Mutating a minibinder against a DKNYY family protein

The binder covered a surface made mostly of loops on a DKNYY family protein from Bacteroidota. On one side lay a polar patch, with a histidine beside an asparagine-, glycine- and serine-containing loop. Next to it were leucines and aromatic residues. The 64-residue binder met this surface mainly with its second helix and second strand. Every structure and outcome described here was computed, and none was measured.

Target sequence: MKPLLLFSFCLLILGCHSSDKAQTMNPKHTFEIIKETDSTSFLRWTNGKSTFNSSIPISNHYLDHKTSLQWSNDLYMCLRHPNGSDTWTDLILPFNNNEVRLYENALAYDKVNGIVIYETDSLPYRLAAENMIEKKRQFLGENWKNCSSLFPHYCIDSIHVENKELYIDWVTPNKIDKPNTTEVKKIKLEL

Starting binder: MEIEVTTKAEARELLLEILGDPPERVDKIVNAIFYLKENEGRSETIVIYRKDGERRALYVRVVD

Modelled complex:
């Protein structure tokens, strides 16, 4: 037996003891994947009061055993499917209609204002913000000039949004012979 | 790790083995690499992947 495993277990127990973590996940917020065909499924979800079913089938690329609940609140449940290559898709499940929304490489949420920061699904891949309530999109400008990666998020060290303000710590991906460069950006969202 | 590729088919074969991604994700990545070469003049692109829980960089160069 390895002492590291016992240490990790103790840290997990401490995390579960936190009152904030106990408040972030409502056990009545559940989902079920309902196979339709070999390539598609429907998504069924509930907040404990109402039950919703996805209005159209969703590709099984996003709905399989790896799909997991990331967060929920009174308005939404968020699932994530890891897609490989340090990429993912978030599925947003509202508690007032049957429309599932997909966001590629969702990076941050302003959960109070219903805003998601994600990467566009059309080339060239760019950062965007969307107000999920009003269905209004804001492109966040050109990709950071020192980012030579395929996806912008490969060049992000940290990112968060609060009160409609976005904070990004950009960093270059390391090559062996290149020093890291960094940039801190603050963007006011017009959503 | 660095690779050089000339065609989408060659890139697809290599990336399927290296990345461990589903074929549909690899196809999307290959299309994006060649789009950047053809439309933005970017012959070198970085793809991040995980191996044994470690984040690694794959440098892909498209050659003529």
């Amino acid at each position: 037996m390895k002492p590291l495993l016992l240490f990790s277990f103790c840290l997990l127990i401490l995390g579960c003891h936190s009152s904030d973590k106990a408040q972030t996940m409502n056990p009545k917020h559940t989902f079920e994947i309902i196979k339709e065909t070999d390539s598609t499924s429907f998504l069924r979800w509930t907040n404990g009061k109402s039950t919703f079913n996805s209005s159209i089938p969703i590709s099984n690329h996003y709905l399989d055993h790896k799909t997991s609940l990331q967060w929920s609140n009174d308005l939404y449940m968020c699932l994530r499917h890891p897609n490989g290559s340090d990429t993912w898709t978030d599925l947003i499940l509202p508690f007032n209609n049957n429309e599932v929304r997909l966001y590629e490489n969702a990076l941050a949420y302003d959960k109070v204002n219903g805003i998601v920061i994600y990467e566009t699904d059309s080339l060239p891949y760019r950062l965007a913000a969307e107000n999920m309530i009003e269905k209004k999109r804001q492109f966040l400008g050109e990709n950071w000039k020192n980012c030579s990666s395929l996806f912008p998020h490969y060049c992000i060290d940290s990112i968060h949004v609060e009160n409609k303000e976005l904070y990004i710590d950009w960093v270059t991906p390391n090559k062996i012979d290149k020093p890291n460069t960094t940039e801190v950006k603050k963007i006011k969202l017009e959503l | 790790m660095e690779i050089e590729v000339t065609t989408k088919a060659e890139a697809r074969e290599l990336l399927l083995e290296i990345l461990g991604d589903p074929p549909e994700r690899v196809d999307k990545i290959v299309n994006a690499i060649f789009y950047l070469k053809e439309n933005e003049g970017r012959s070198e692109t970085i793809v991040i992947y995980r191996k044994d829980g470690e984040r690694r960089a794959l440098y892909v160069r498209v050659v003529d």

Each design added one mutation to the current lead, the best design up to that point, and was compared with it. The starting binder was the first lead.

Design 1. I48V shortened a residue in the binder's second strand that lay against target D86 and Y154 and hydrogen-bonded to Y154 through its backbone. Predicted binding was essentially unchanged, and the lead stayed. Valine lost the hydrogen bond but still touched both residues, which suggested that the bond contributed little.

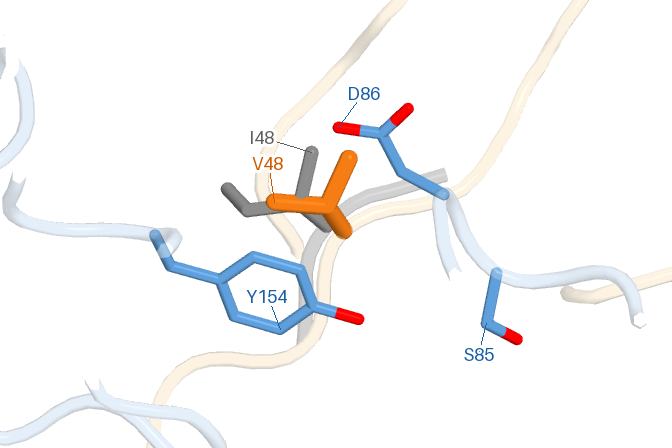
I48V near target S85, D86 and Y154, with the old side chain gray, the new one orange and target residues blue. Here and below, any dashes link polar atoms that lie close in one sampled model; the text counts only contacts that most of the models share.

Design 2. A32V enlarged a second-helix alanine that nestled against target L123, Y125 and L150. The mutation was predicted to weaken binding greatly and was dropped. The variant could not be placed on the target with confidence, so its contacts were unknown. Probably the branched valine was too bulky for a space that fitted a methyl group.

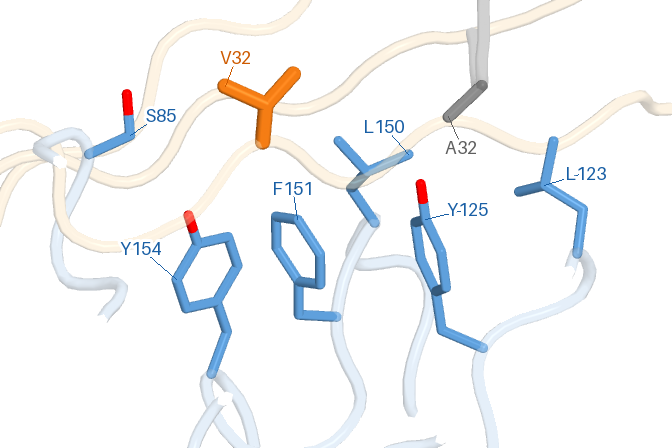
A32V laid onto the earlier design's pose, near target L123, Y125 and L150.

Design 3. P22S replaced a binder loop proline that only grazed target N83. It made no appreciable difference to predicted binding and was not kept. Serine made no consistent contact with the target, so the proline's light touch seemed dispensable.

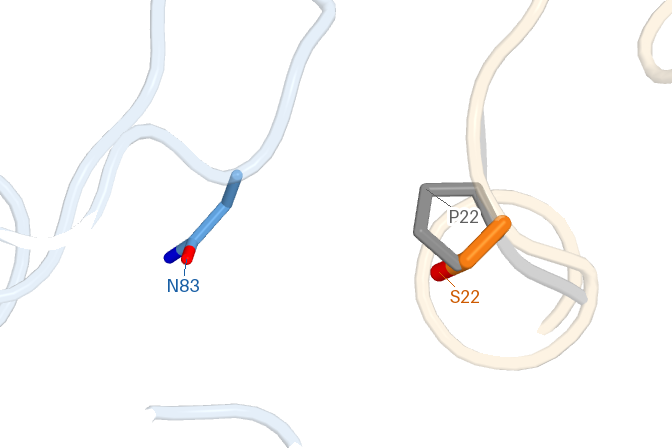
P22S beside target N83.

Design 4. K28G removed a second-helix side chain that formed a salt bridge with target D121. The design was about as good a predicted binder as the current lead, which remained in place. The bridge vanished, as did the contact of binder R25 with target N83. Exposed salt bridges often add little because water competes for both charges, and that may have applied here.

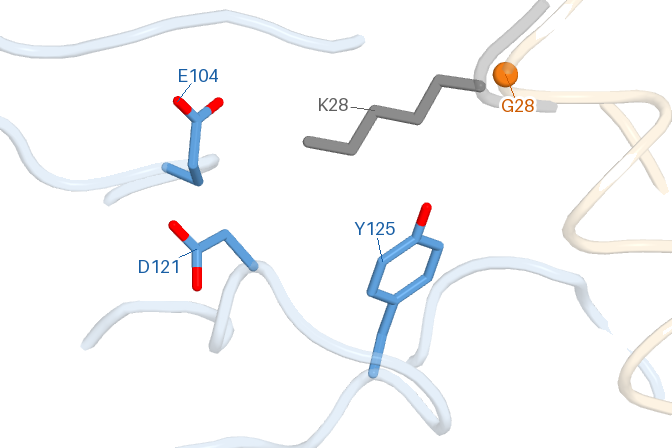
K28G with target E104, D121 and Y125.

Design 5. R55K exchanged one positive residue for another in the binder's third strand, where arginine paired with target D86. Predicted binding held level, and the arginine was retained. Lysine formed the same salt bridge, so either side chain appeared able to supply the charge.

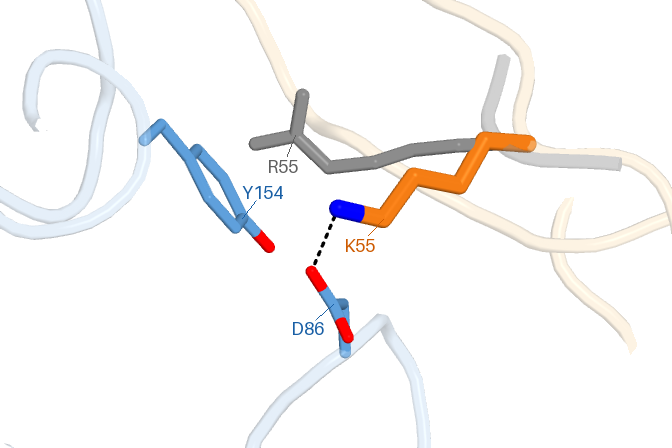
R55K near target D86 and Y154.

Design 6. I48F put an aromatic ring in place of the binder isoleucine that touched target D86 and Y154. This was predicted to strengthen binding, and the design became the current lead. Phenylalanine kept the same partners and the backbone hydrogen bond, so its own contacts did not explain the gain. Elsewhere, binder R25 gained a hydrogen bond to target T87 and binder I33 reached target L150, while binder Y59 lost its bond to the backbone of target N174. The binder may have settled a little differently.

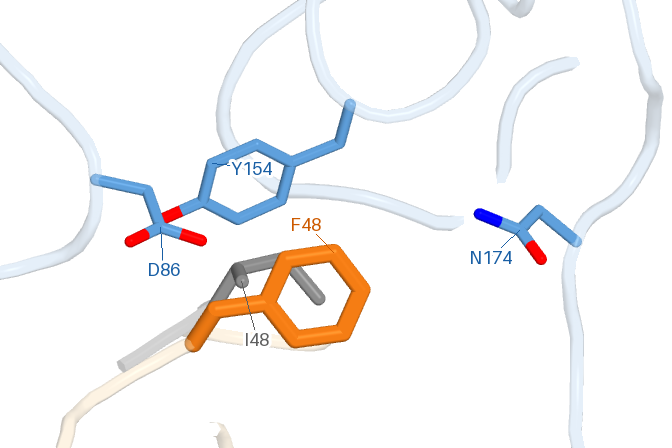
I48F with target D86, Y154 and N174.

Design 7. E24V replaced a second-helix glutamate that rested against target H61 and hydrogen-bonded to it. The result was a poorer predicted binder, and it was set aside. Valine still touched H61 but had no polar group to bond with it, the likely cause of the decline. Binder R25 also lost its packing against target T87.

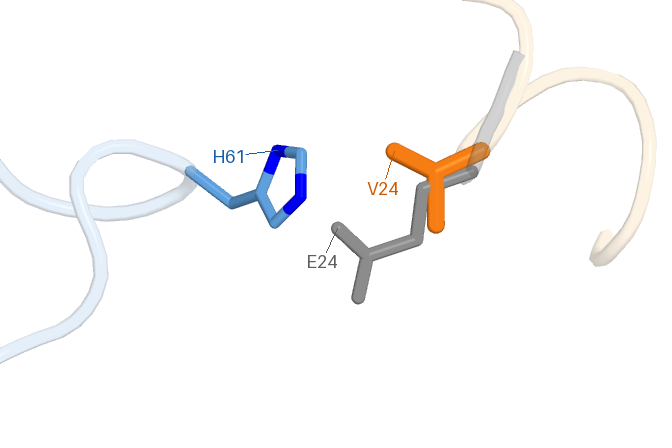
E24V beside target H61.

Design 8. F48P put proline in the binder's second strand, where phenylalanine contacted target D86 and Y154 and made the backbone bond to Y154. Predicted binding stayed about the same, so F48 remained. Proline, which has no backbone NH, lost that bond but touched target F151 as well as D86 and Y154. Binder I46 gained contacts with target S149 and Y154, while binder E24 and I33 lost their packing against target H61 and L150, respectively. Gains and losses may have cancelled.

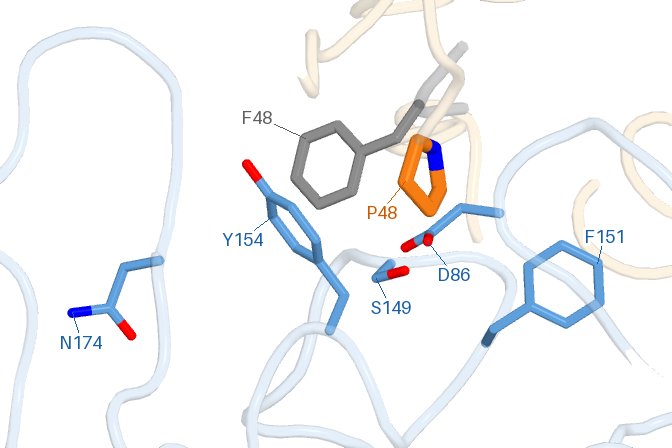
F48P among target D86, S149, F151, Y154 and N174.

Design 9. R25E reversed the charge of a second-helix residue that lay against target N83 and T87 and hydrogen-bonded to T87. It was predicted to strengthen binding greatly, and the design, carrying I48F and R25E, became the current lead. Glutamate kept the T87 bond and the N83 contact and added a hydrogen bond to target H61. A carboxylate probably suited this patch because it could accept bonds from both histidine and threonine. Binder D21 also regained a bond to the backbone of target S85, and binder K28 paired with target E104, although binder T45 and I46 lost bonds to the target's backbone.

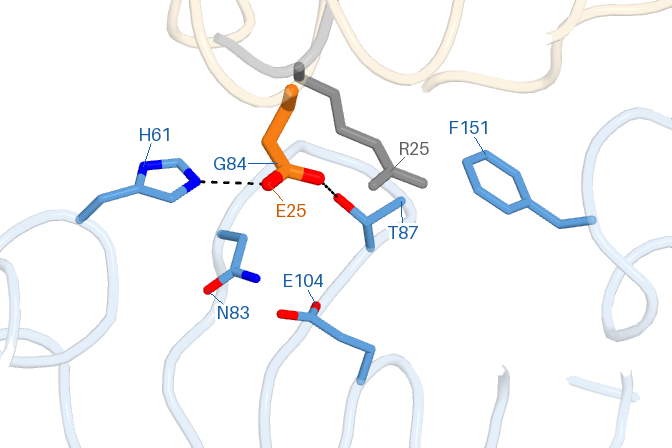
R25E with target H61, N83, G84, T87, E104 and F151.

Design 10. D21N neutralized a binder loop aspartate that touched target G84 and hydrogen-bonded to both the side chain and the backbone of target S85. The design was a much poorer predicted binder and was discarded. Asparagine kept the G84 contact and the side-chain bond but lost the backbone one. Binder E25 also lost its bond to target T87, and binder R50 its hold on S85, although binder F48 gained contacts with target S85 and D86. This loop likely needed a charged carboxylate, a stronger acceptor than an amide of nearly the same shape.

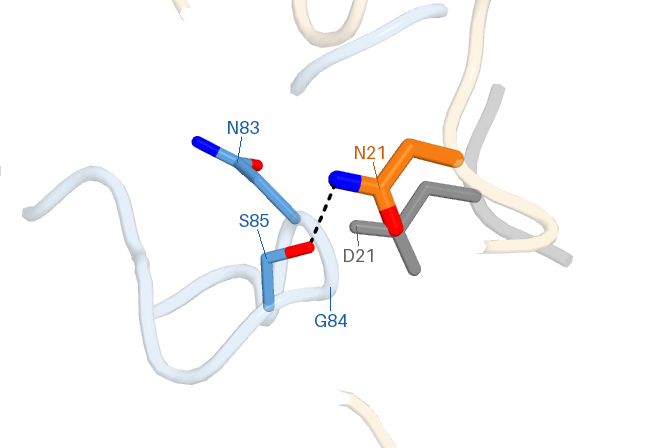
D21N beside target N83, G84 and S85.

Design 11. F48P was tried again, now alongside binder E25, in a lead whose phenylalanine contacted and hydrogen-bonded to target Y154. The mutation was predicted to strengthen binding, and this design became the current lead. Proline again touched target D86, F151 and Y154. Binder T45 recovered its bonds to the backbone of target S148 and L150, and binder A32 touched target L123, while a few other contacts, including binder I33 with L150, disappeared. The compact ring may have helped the strand settle. Since the same mutation had been neutral alongside R25, its value apparently depended on the rest of the interface.

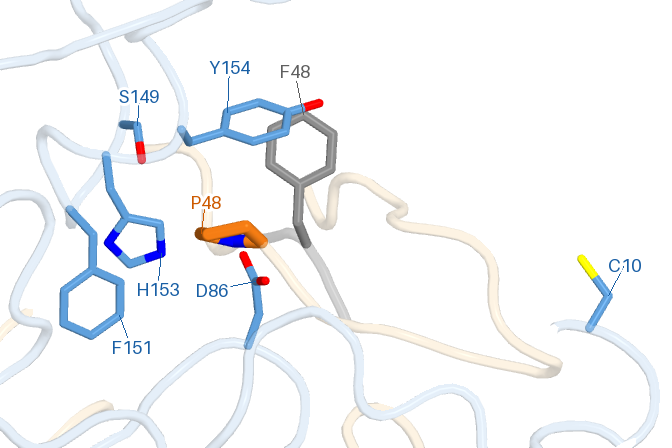
F48P with target D86, S149, F151, H153 and Y154.

Design 12. E40D shortened an acidic residue in the binder's second helix that just brushed target P124. Predicted binding hardly moved, and the lead stood. Aspartate brushed P124 too, as might be expected at an undemanding edge position. Binder P48 lost contact with target D86 at no evident cost.

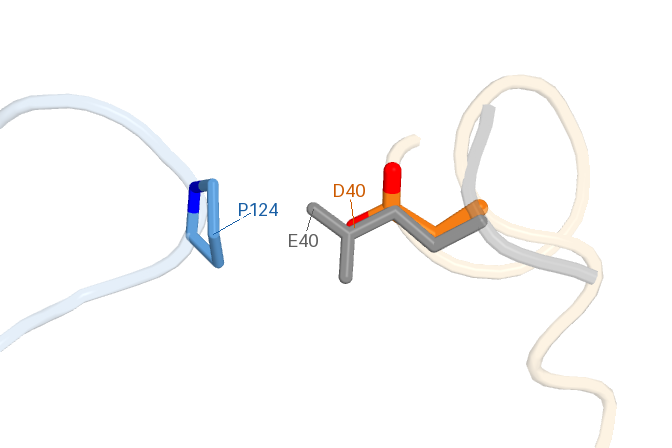
E40D near target P124.

Design 13. E25L substituted a hydrophobic side chain for the binder glutamate that hydrogen-bonded to target H61 and T87 and touched N83. This was predicted to weaken binding, so E25 stayed. Leucine touched only target G84, and binder T45 lost its bonds to the target's backbone. Together with the arginine comparison, this suggested that the site favored an acceptor able to reach both H61 and T87.

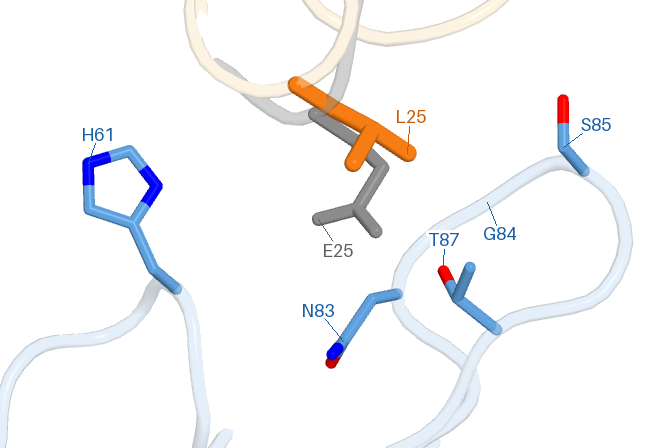
E25L among target H61, N83, G84, S85 and T87.

Design 14. R50Q removed the charge from a second-strand residue that formed a salt bridge with target D86, lay against target S85 and bonded to S85 through its own backbone. The design matched the current lead as a predicted binder and did not replace it. Glutamine kept the S85 contacts and hydrogen-bonded to D86, so a neutral donor seemed sufficient.

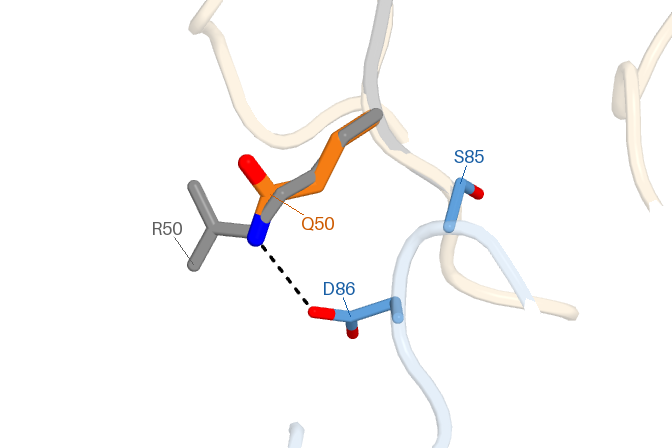
R50Q with target S85 and D86.

Design 15. Y59S trimmed a third-strand tyrosine that by now only skimmed target N174 and K175. There was no clear change in predicted binding, and the mutation was not carried forward. Serine had no lasting target contact, implying that the ring contributed little. Binder T45 again lost its bonds to the target's backbone, so their loss alone probably did not explain the E25L result.

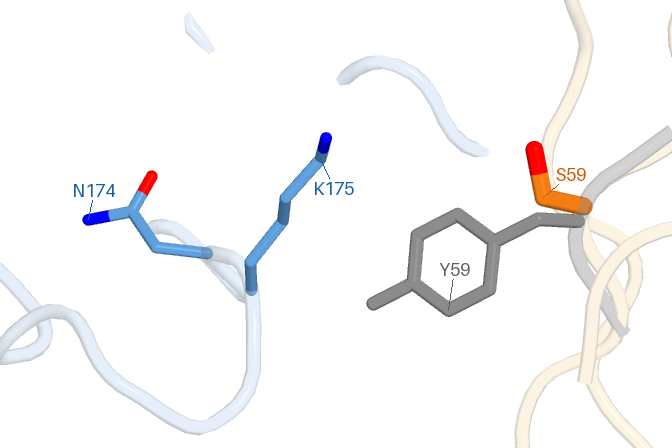
Y59S near target N174 and K175.

Design 16. K28H replaced the second-helix lysine, which in this lead made only glancing contact with target E104 and Y125. Predicted binding was much as before, and the lead was kept. Histidine sat loosely near target H61, Y62 and Y125. Like glycine earlier, it suggested that this position was tolerant.

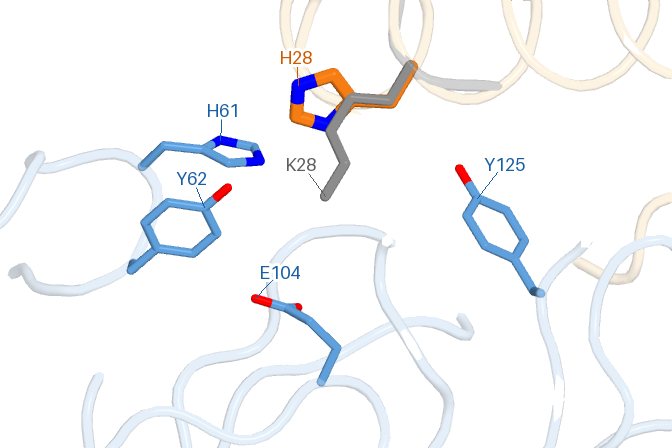
K28H with target H61, Y62, E104 and Y125.

The best design overall was design 11. It differed from the start by R25E and I48P and was a far better predicted binder, with a confidently modelled interface.

Final binder: MEIEVTTKAEARELLLEILGDPPEEVDKIVNAIFYLKENEGRSETIVPYRKDGERRALYVRVVD

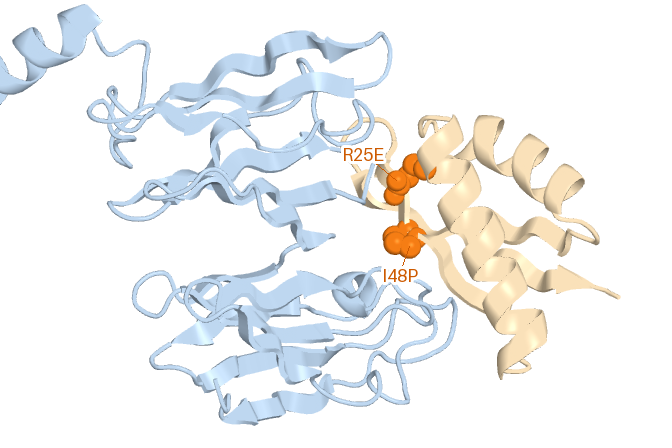
The whole final complex, with the target pale blue, the binder pale orange and the side chains that differ from the start as orange spheres.

Above all, the predictions favored acidic binder residues facing the target's polar patch: D21 at target G84 and S85, E24 at target H61, and E25 bridging target H61 and T87. They also favored a small alanine at binder position 32, against target L123, Y125 and L150, and proline at position 48, against target F151 and Y154, once E25 was present. Binder I29, Y35 and I46 supplied further hydrophobic contact, and R42, T45 and I46 bonded to the target's backbone between S148 and L150, though none of these was mutated.

Opposite target D86, the predictions accepted arginine or lysine at binder position 55 and arginine or glutamine at 50. Positions 22, 28, 40 and 59 tolerated the replacements tried. The changes to avoid, by these predictions, were extra bulk at binder position 32, loss of the charge at 21, a hydrophobic residue at 24 or 25, and arginine at 25.